Reading a minibinder interface, substitution by substitution

The target is an unannotated protein from a freshwater metagenome, possibly a single domain of it: MARTFNLGKPPRRLVQLHLDGSVVSLPPHCTPVMYQDKQVGFIGSSALHHELGPIALAVIKRNIPEDALLLAGDIPAAQELKLS

The starting binder has 89 residues and four helices: SNENLSPSELAELEFQAKMYSDMKAELAQIAEENPDADLEVELNKLALKAFKKNPAYAKKEKAKAEAMLKKPGAKNFKKLIKEIDKVLQ

In silico complex, binder last:
């Protein structure tokens, strides 16, 4: 079971990011998502949400800690917490 | 909340919010129904579809990508620009 699901590519996950509210321009498609100076994913889409402020949808490596602080390009980004 | 935006900038943000919501819902469904789906591929397909649907949006995303070419990590933006150009032709 475990051997078949990780043999080709690192697993990826979809995550909603909360961007720093001081952001001037929403990050475009393909903006790198960085963790500890390494690219771990990319921005798919971003929007200005009427309640949440600037948000982005990203695909990142699954093994990145769910509480890790990230950068969308050079914009500070926090991962949305999962609710059980 | 919108005090510094022109009417055309507001319309663009509203299109992006709708596109964001639709993309999020569709990718979530894909991930649930197909655990082995390549989410990067699926997200890129949806992005290209959005560019085709709204050429003004595509042109603005291209301009943002062009501004990123002067920064480290520009390779993905070069590819994006080529894909947008194909869609706009």
């Amino acid at each position: 079971m475990a051997r078949t699901f990780n043999l080709g590519k690192p697993p990826r996950r979809l995550v909603q990011l909360h961007l720093d509210g001081s952001v001037v321009s929403l990050p475009p498609h393909c903006t790198p998502v960085m963790y500890q100076d390494k690219q771990v994913g990319f921005i798919g889409s971003s929007a200005l949400h009427h309640e949440l402020g600037p948000i982005a949808l990203a695909v990142i490596k699954r093994n990145i800690p769910e509480d890790a602080l990230l950068l969308a390009g050079d914009i500070p980004a926090a991962q949305e917490l999962k609710l059980s | 909340s919108n005090e510094n935006l022109s009417p055309s900038e507001l319309a663009e943000l509203e299109f992006q919010a709708k596109m964001y919501s639709d993309m999020k819902a569709e990718l979530a469904q894909i991930a649930e129904e197909n655990p082995d789906a390549d989410l990067e591929v699926e997200l890129n397909k949806l992005a290209l579809k959005a560019f085709k649907k709204n050429p003004a949006y595509a042109k603005k995303e291209k301009a943002k990508a062009e501004a990123m070419l002067k920064k480290p990590g520009a390779k993905n933006f070069k590819k994006l620009i080529k894909e947008i150009d194909k869609v706009l032709q």

The site is largely made of strands. Binder helix 1 lies over the target's Gln16, Ser45 to Ala47 and Ile55 to Leu57. Helix 2 covers the target's Phe42, Gly44 and Val59, with target Lys9 and Arg12 nearby, while helices 3 and 4 meet the target's stretch from Leu26 to Pro32. Nothing here has been assayed: every structure and every effect on binding is a model's prediction. Each trial makes several substitutions in the incumbent, meaning the best binder so far.

1. After Tyr20 to Glu, Ala47 to Pro and Leu80 to Ala, predicted binding is sharply reduced. Binder Tyr20 spreads over the helix 1 patch and hydrogen-bonds to target Gln16. Glu bonds to target Ser45 instead and leaves Gln16 and Ala56. A carboxylate against nonpolar side chains may be costly, as may a proline inside helix 2. The starting design stays.

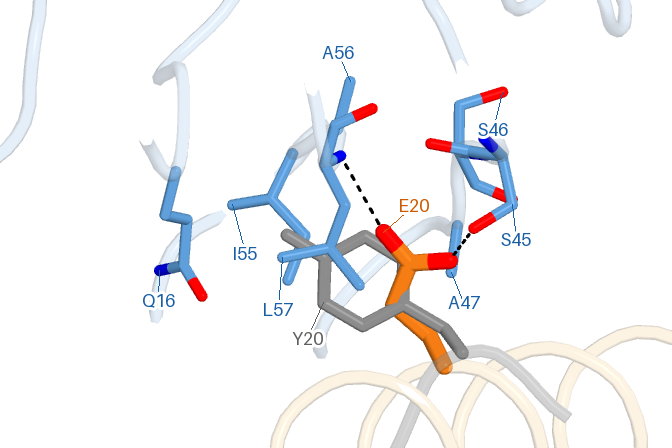
Tyr20 to Glu beside target Gln16, Ser45 and Leu57, with the old side chain gray, the new one orange and target residues blue. Dashes in these pictures mark polar contacts in a single prediction; the text follows the consensus of the predictions, so the two can differ.

2. With Asp38 to Gly, Glu40 to Lys and Phe77 to Tyr, binding is expected to fall far below the incumbent's. No reliable complex emerges, so only the old contacts can be read. Binder Asp38 and Glu40 pair with target Lys9 and Arg12; removing one acid and reversing the other plausibly turns attraction into repulsion.

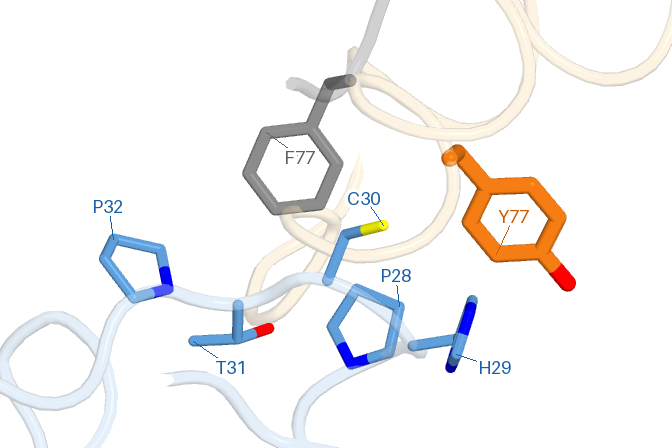
Phe77 to Tyr, overlaid on the earlier pose, near target Pro28, Thr31 and Pro32.

3. Tyr20 to Phe, Lys24 to Pro and Lys60 to Glu make a large predicted regression. Phe keeps much of the packing, but binder positions 20 and 24 both lose their hydrogen bonds to target Gln16, and binder Glu40 parts from target Arg12. Proline may also distort helix 1. Position 60 makes no lasting contact either way.

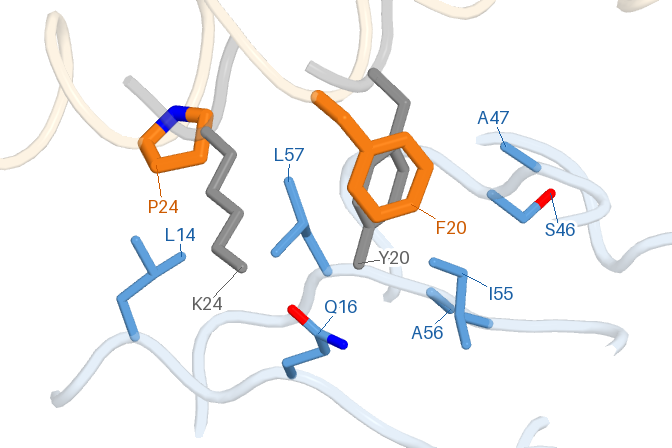
Tyr20 to Phe and Lys24 to Pro, with target Leu14, Gln16 and Leu57.

4. Given Leu43 to Trp, Glu61 to Arg and Phe77 to Val, affinity is predicted to drop steeply. The binder finds no convincing placement. Its Leu43 had rested on target Phe42, Gly44 and Val59, where an indole may not fit. The substitutions also remove the acid bonded to the target's His29 backbone and the ring against target Pro32, so the cause is unresolved.

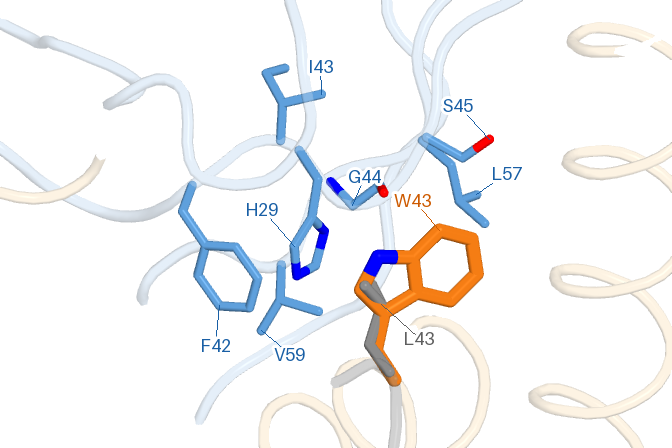
Leu43 to Trp, overlaid on the earlier pose, among target Phe42, Gly44 and Val59.

5. For Tyr20 to His, Ala28 to Glu and Glu83 to Met, the computed change in binding is an increase. Binder His20 hydrogen-bonds to both Gln16 and Ser45 of the target and still packs on Ile55 and Leu57, so a small polar ring seems to suit this mixed surface. Binder Glu28 and Met83 only graze the target, though neither can be denied a share of the credit. All three are carried forward.

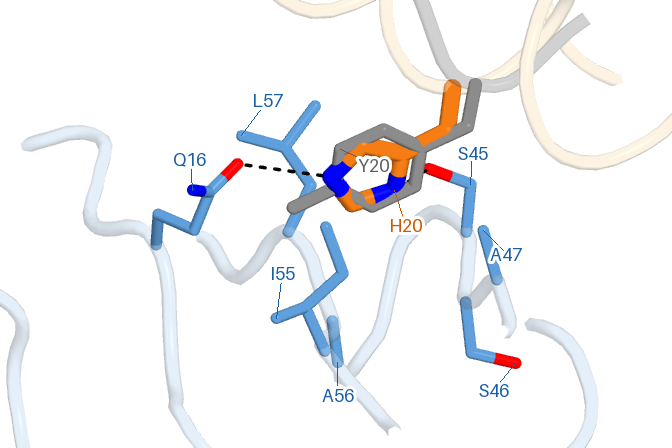
Tyr20 to His between target Gln16, Ser45 and Leu57.

6. The variant with His20 to Phe, Lys24 to Ser, Ala47 to Lys and Asn76 to Gln is predicted to be a weaker binder. Phe cannot make the histidine's hydrogen bonds, and the short Ser no longer reaches target Gln16. Binder Lys47 adds a bond to the target's Gly44 backbone and Gln76 meets target Cys30, but packing slips at binder Met23, Leu43 and Glu61.

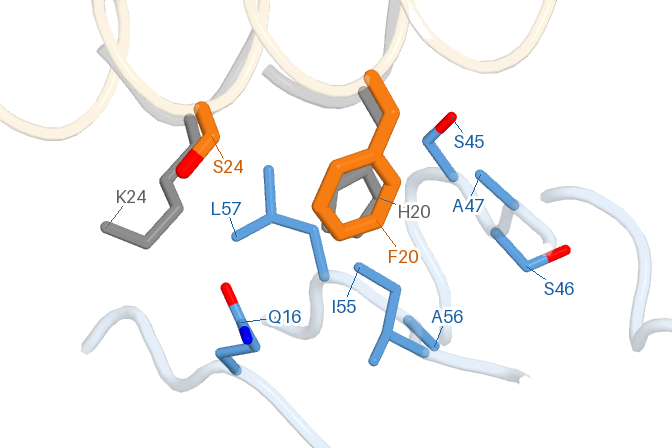
His20 to Phe and Lys24 to Ser, with target Gln16, Ser45 and Leu57.

7. After Lys24 to Arg, Leu43 to Met and Asn44 to Asp, predicted binding improves. Binder Arg24 hydrogen-bonds to target Gln16 and forms a salt bridge with target Glu80. Flexible Met43 adds packing on target Val59, while Asp44 keeps the bond to target His29 and now touches Phe42. Any of these could contribute, and together they define the new incumbent.

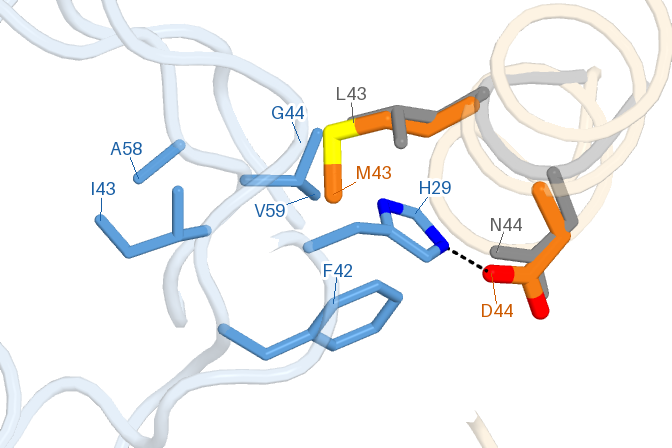
Leu43 to Met and Asn44 to Asp, with target His29, Phe42 and Val59.

8. With Glu40 to Lys, Glu61 to Arg and Lys79 to Asn, binding is expected to decrease greatly. Binder Lys40 loses the salt bridge and brings a like charge toward target Arg12. Binder Arg61 bonds to the backbone of target Leu26 instead of His29, apparently displacing binder Lys64, and Asn79 lets go of target Cys30. Both charge reversals are suspects.

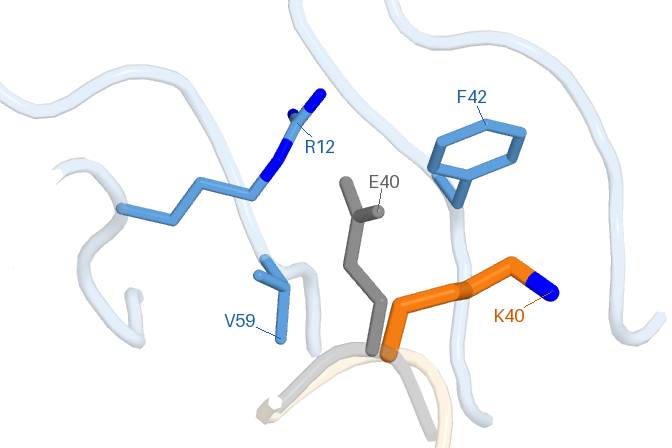
Glu40 to Lys near target Arg12, Phe42 and Val59.

9. Leu13 to Phe, Glu40 to Ser and Glu61 to Asp leave predicted binding about level, and are not kept. Binder Ser40 gives up target Arg12, Asp61 loses the bond to the target's His29 backbone, and Phe13 stays peripheral. Binder Phe51 newly meets target His29, perhaps compensating. Set against trial 8, this suggests that losing these bonds costs less than introducing positive charge.

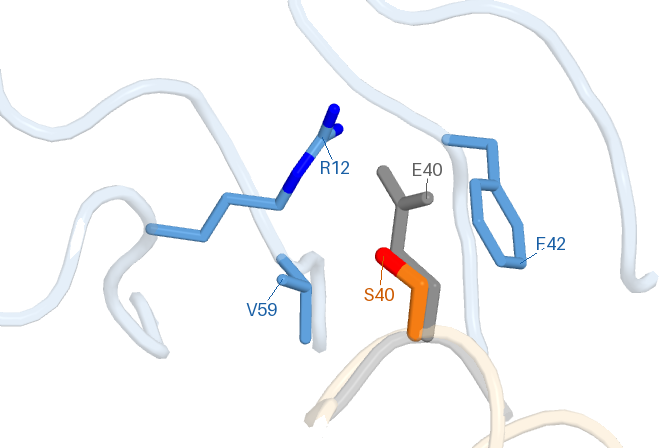
Glu40 to Ser near target Arg12 and Phe42.

10. Given Arg24 to Leu, Asp36 to Glu and Asp44 to Pro, modelled affinity decreases. Binder Leu24 keeps target Leu57 but has no polar group for Gln16 or Glu80. Binder Pro44 cannot hydrogen-bond to target His29 and may strain helix 2, and binder Asn76 loses target Cys30. Position 36 remains off the interface.

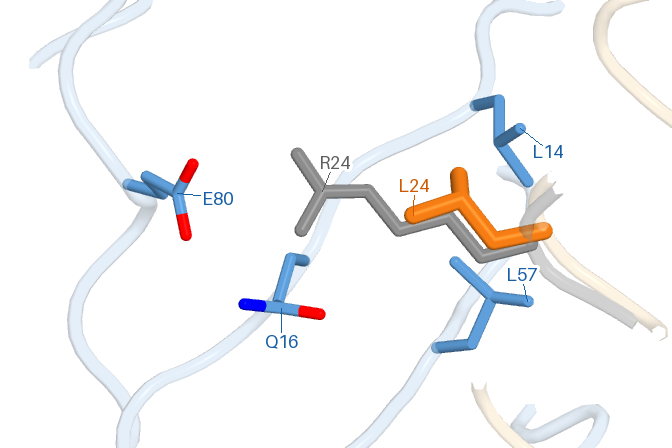
Arg24 to Leu, with target Gln16, Leu57 and Glu80.

11. For His20 to Phe, Arg24 to Ile, Ala47 to Ile and Glu61 to Met, the computed change is a large loss of binding. The binder docks differently: its Phe20 moves to target Phe42, Gly44 and Val59, and its Ile47 to target Cys30. Hydrogen bonds favor particular geometries, so replacing several with nonpolar contacts may let the helices slide.

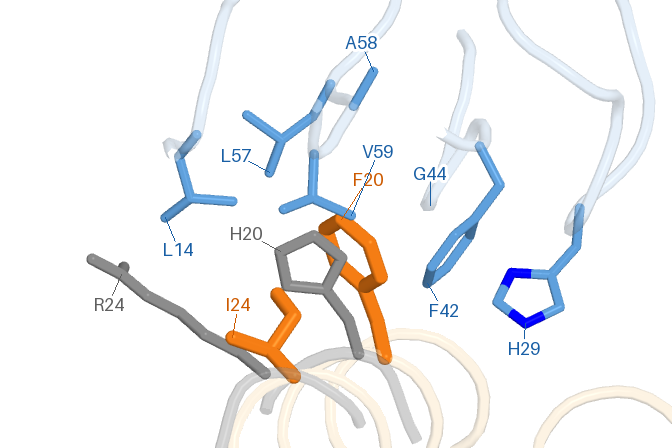
His20 to Phe and Arg24 to Ile, with the old binder overlaid on the new pose, near target Phe42, Gly44 and Val59.

12. With His20 to Phe, Ser21 to Asp, Arg24 to Leu and Met43 to Leu, the design is predicted to bind less well than the incumbent. Binder positions 20 and 24 keep nonpolar packing but lose their bonds to target Gln16, Ser45 and Glu80. Binder Leu43 touches the same residues as Met did, and Asp21 has no steady partner. The polar losses are the most visible change, though not a proven cause.

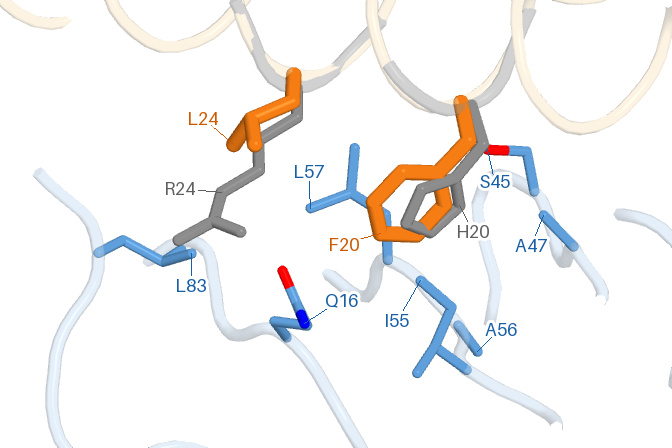
His20 to Phe and Arg24 to Leu over target Gln16, Ser45 and Leu57.

13. After His20 to Asn, Glu28 to Asp and Asp36 to Lys, predicted binding is essentially unchanged, and the incumbent stays. Binder Asn20 holds target Ser45 and Ala47 but gives up Gln16 and Ile55 to Leu57. The other substitutions lie at or beyond the rim. A ring at position 20 thus appears dispensable here.

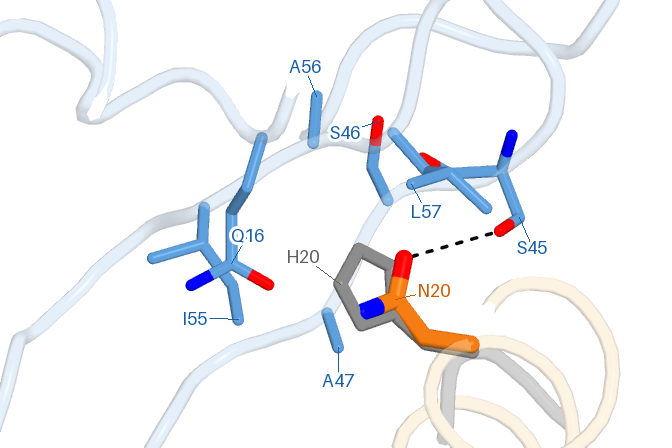
His20 to Asn beside target Ser45 and Ala47.

14. With Leu13 to Gln, Ala17 to Leu, Phe77 to Tyr and Leu80 to Ala, binding is expected to increase. Binder Leu17 reaches target Ala47 and His49, extending the helix 1 contact, while Gln13 remains marginal. Tyr77 keeps the ring against target Pro28, Thr31 and Pro32. Ala80 retreats to target Cys30, and binder Phe51 now packs on target His29. The added packing may explain the gain, and all four pass into the incumbent.

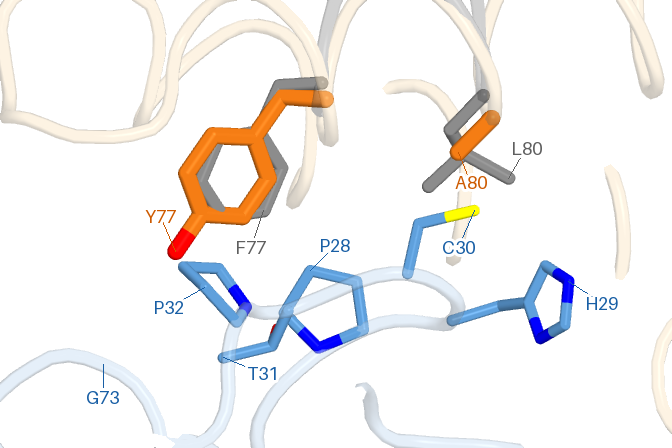
Phe77 to Tyr and Leu80 to Ala along target Pro28 to Pro32.

15. His20 to Phe, Arg24 to Leu and Ala80 to Leu bring no appreciable predicted change, and are not adopted. The helix 1 pair sheds the same polar bonds as in trial 12, while binder Leu80 regains target Pro28 and His29 and binder Phe51 withdraws. The contacts do not settle why the loss is tolerated now; binder Leu17 may supply enough support.

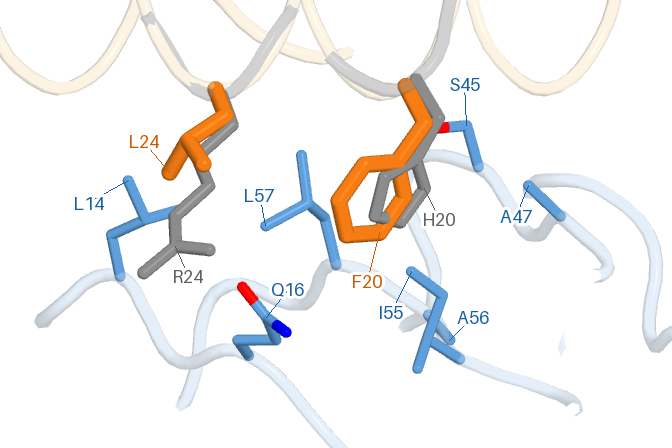
His20 to Phe and Arg24 to Leu, with target Gln16, Ala47 and Leu57.

16. Given His20 to Pro, Arg24 to Trp and Glu28 to Pro, affinity is predicted to decline. Binder Trp24 takes over much of the patch that Pro20 vacates, even bonding to target Ser45, but the salt bridge to target Glu80 is gone. Binder Leu17 and Met19 lose their contacts and others form nearer the N-terminus, suggesting that the prolines disturb helix 1.

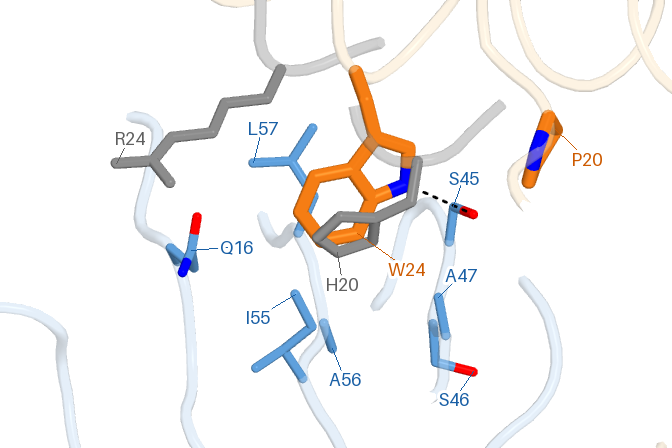
Arg24 to Trp and His20 to Pro, with target Ser45, Ile55 and Leu57.

17. For Gln13 to Glu, Gln16 to Lys and Lys71 to Phe, computed binding stays about the same, so the incumbent stands. The binder's own Gln16 had bonded to the backbone of target Ser46, which Lys only brushes. Binder Phe71 drops a salt bridge to target Asp74, and Glu13 hardly engages. These outlying polar contacts seem to add little.

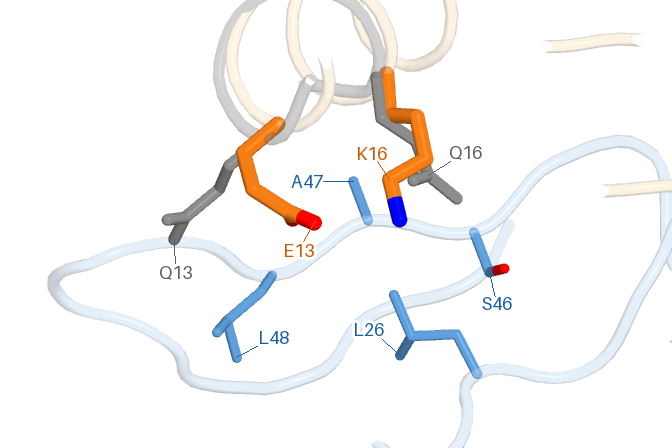
Binder Gln16 to Lys and Gln13 to Glu, near target Ser46, Ala47 and Leu48.

18. With Glu40 to Asp, Glu61 to Asp and Ala65 to Tyr, the design is predicted to be a much weaker binder. Binder Asp40 keeps target Arg12 but loses Lys9 and Val59. Tyr65 takes over the bond to the target's His29 backbone, while binder Phe51 loses target His29 and Tyr77 loses target Pro28. Since trial 9 tolerated Asp61 and a shorter residue at 40, crowding by Tyr65 is a reasonable inference.

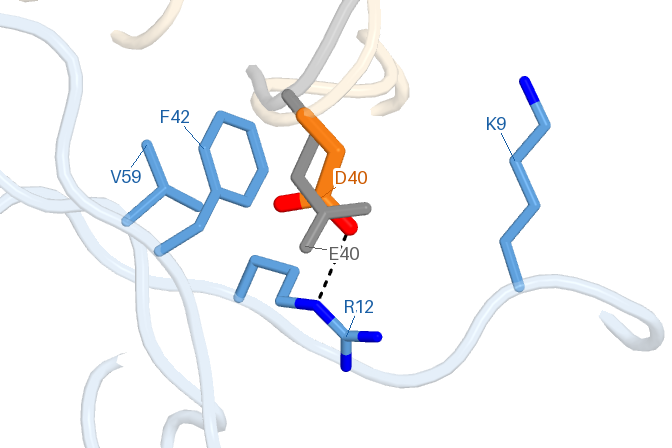
Glu40 to Asp, with target Lys9, Arg12 and Val59.

19. After His20 to Asp, Met23 to Lys, Ala47 to Pro and Glu61 to Thr, predicted binding is greatly reduced. No dependable pose remains. Charges replace binder residues that packed on target Ser45 and Leu57, proline enters helix 2, and the acid facing target His29 disappears. Any of these could be responsible.

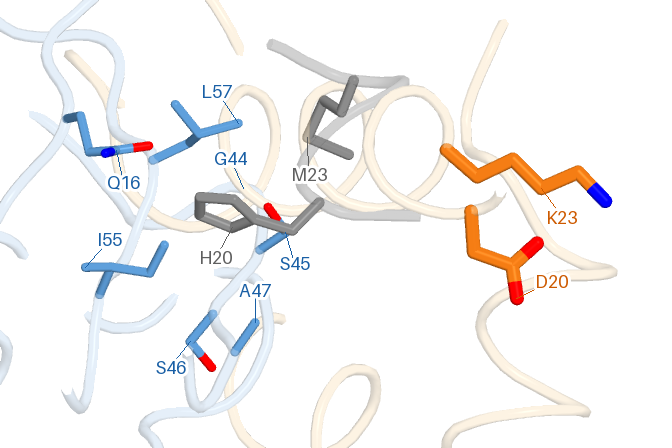
His20 to Asp and Met23 to Lys, overlaid on the earlier pose, near target Gly44, Ser45 and Leu57.

The best design overall is that of trial 14, which includes the substitutions from trials 5 and 7. It is predicted to bind far better than the start, through a confidently modelled interface: SNENLSPSELAEQEFQLKMHSDMRAELEQIAEENPDADLEVEMDKLALKAFKKNPAYAKKEKAKAEAMLKKPGAKNYKKAIKMIDKVLQ

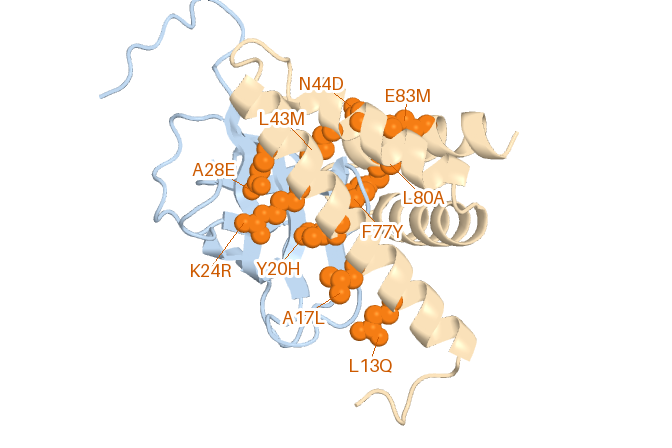
The final complex, with the target pale blue, the binder pale orange and side chains changed from the start as orange spheres.

What does this target want? With no substitution tested alone, the predictions favor combinations. On binder helix 1 they favor Leu17 and Met23 for packing, His20 against target Gln16, Ser45 and Leu57, and Arg24 reaching target Glu80. Asn at 20 is tolerated, and Phe20 with Leu24 only in one setting.

In and just before binder helix 2, they favor acids at 38 and 40 facing target Lys9 and Arg12, although Ser40 is accepted. They also favor an aliphatic residue such as Met43 over target Phe42 and Val59, and Asp44 and a small Ala47 beside target His29. Along target Pro28 to Pro32, the preferred binder residues are Glu61, a small residue at 65 and an aromatic ring at 77.

The features to avoid, each seen only in designs predicted to bind worse, are prolines in helices 1 and 2, acids at binder position 20, positive charge at 40 or 61, Trp at 43, and larger side chains at 47 or 65.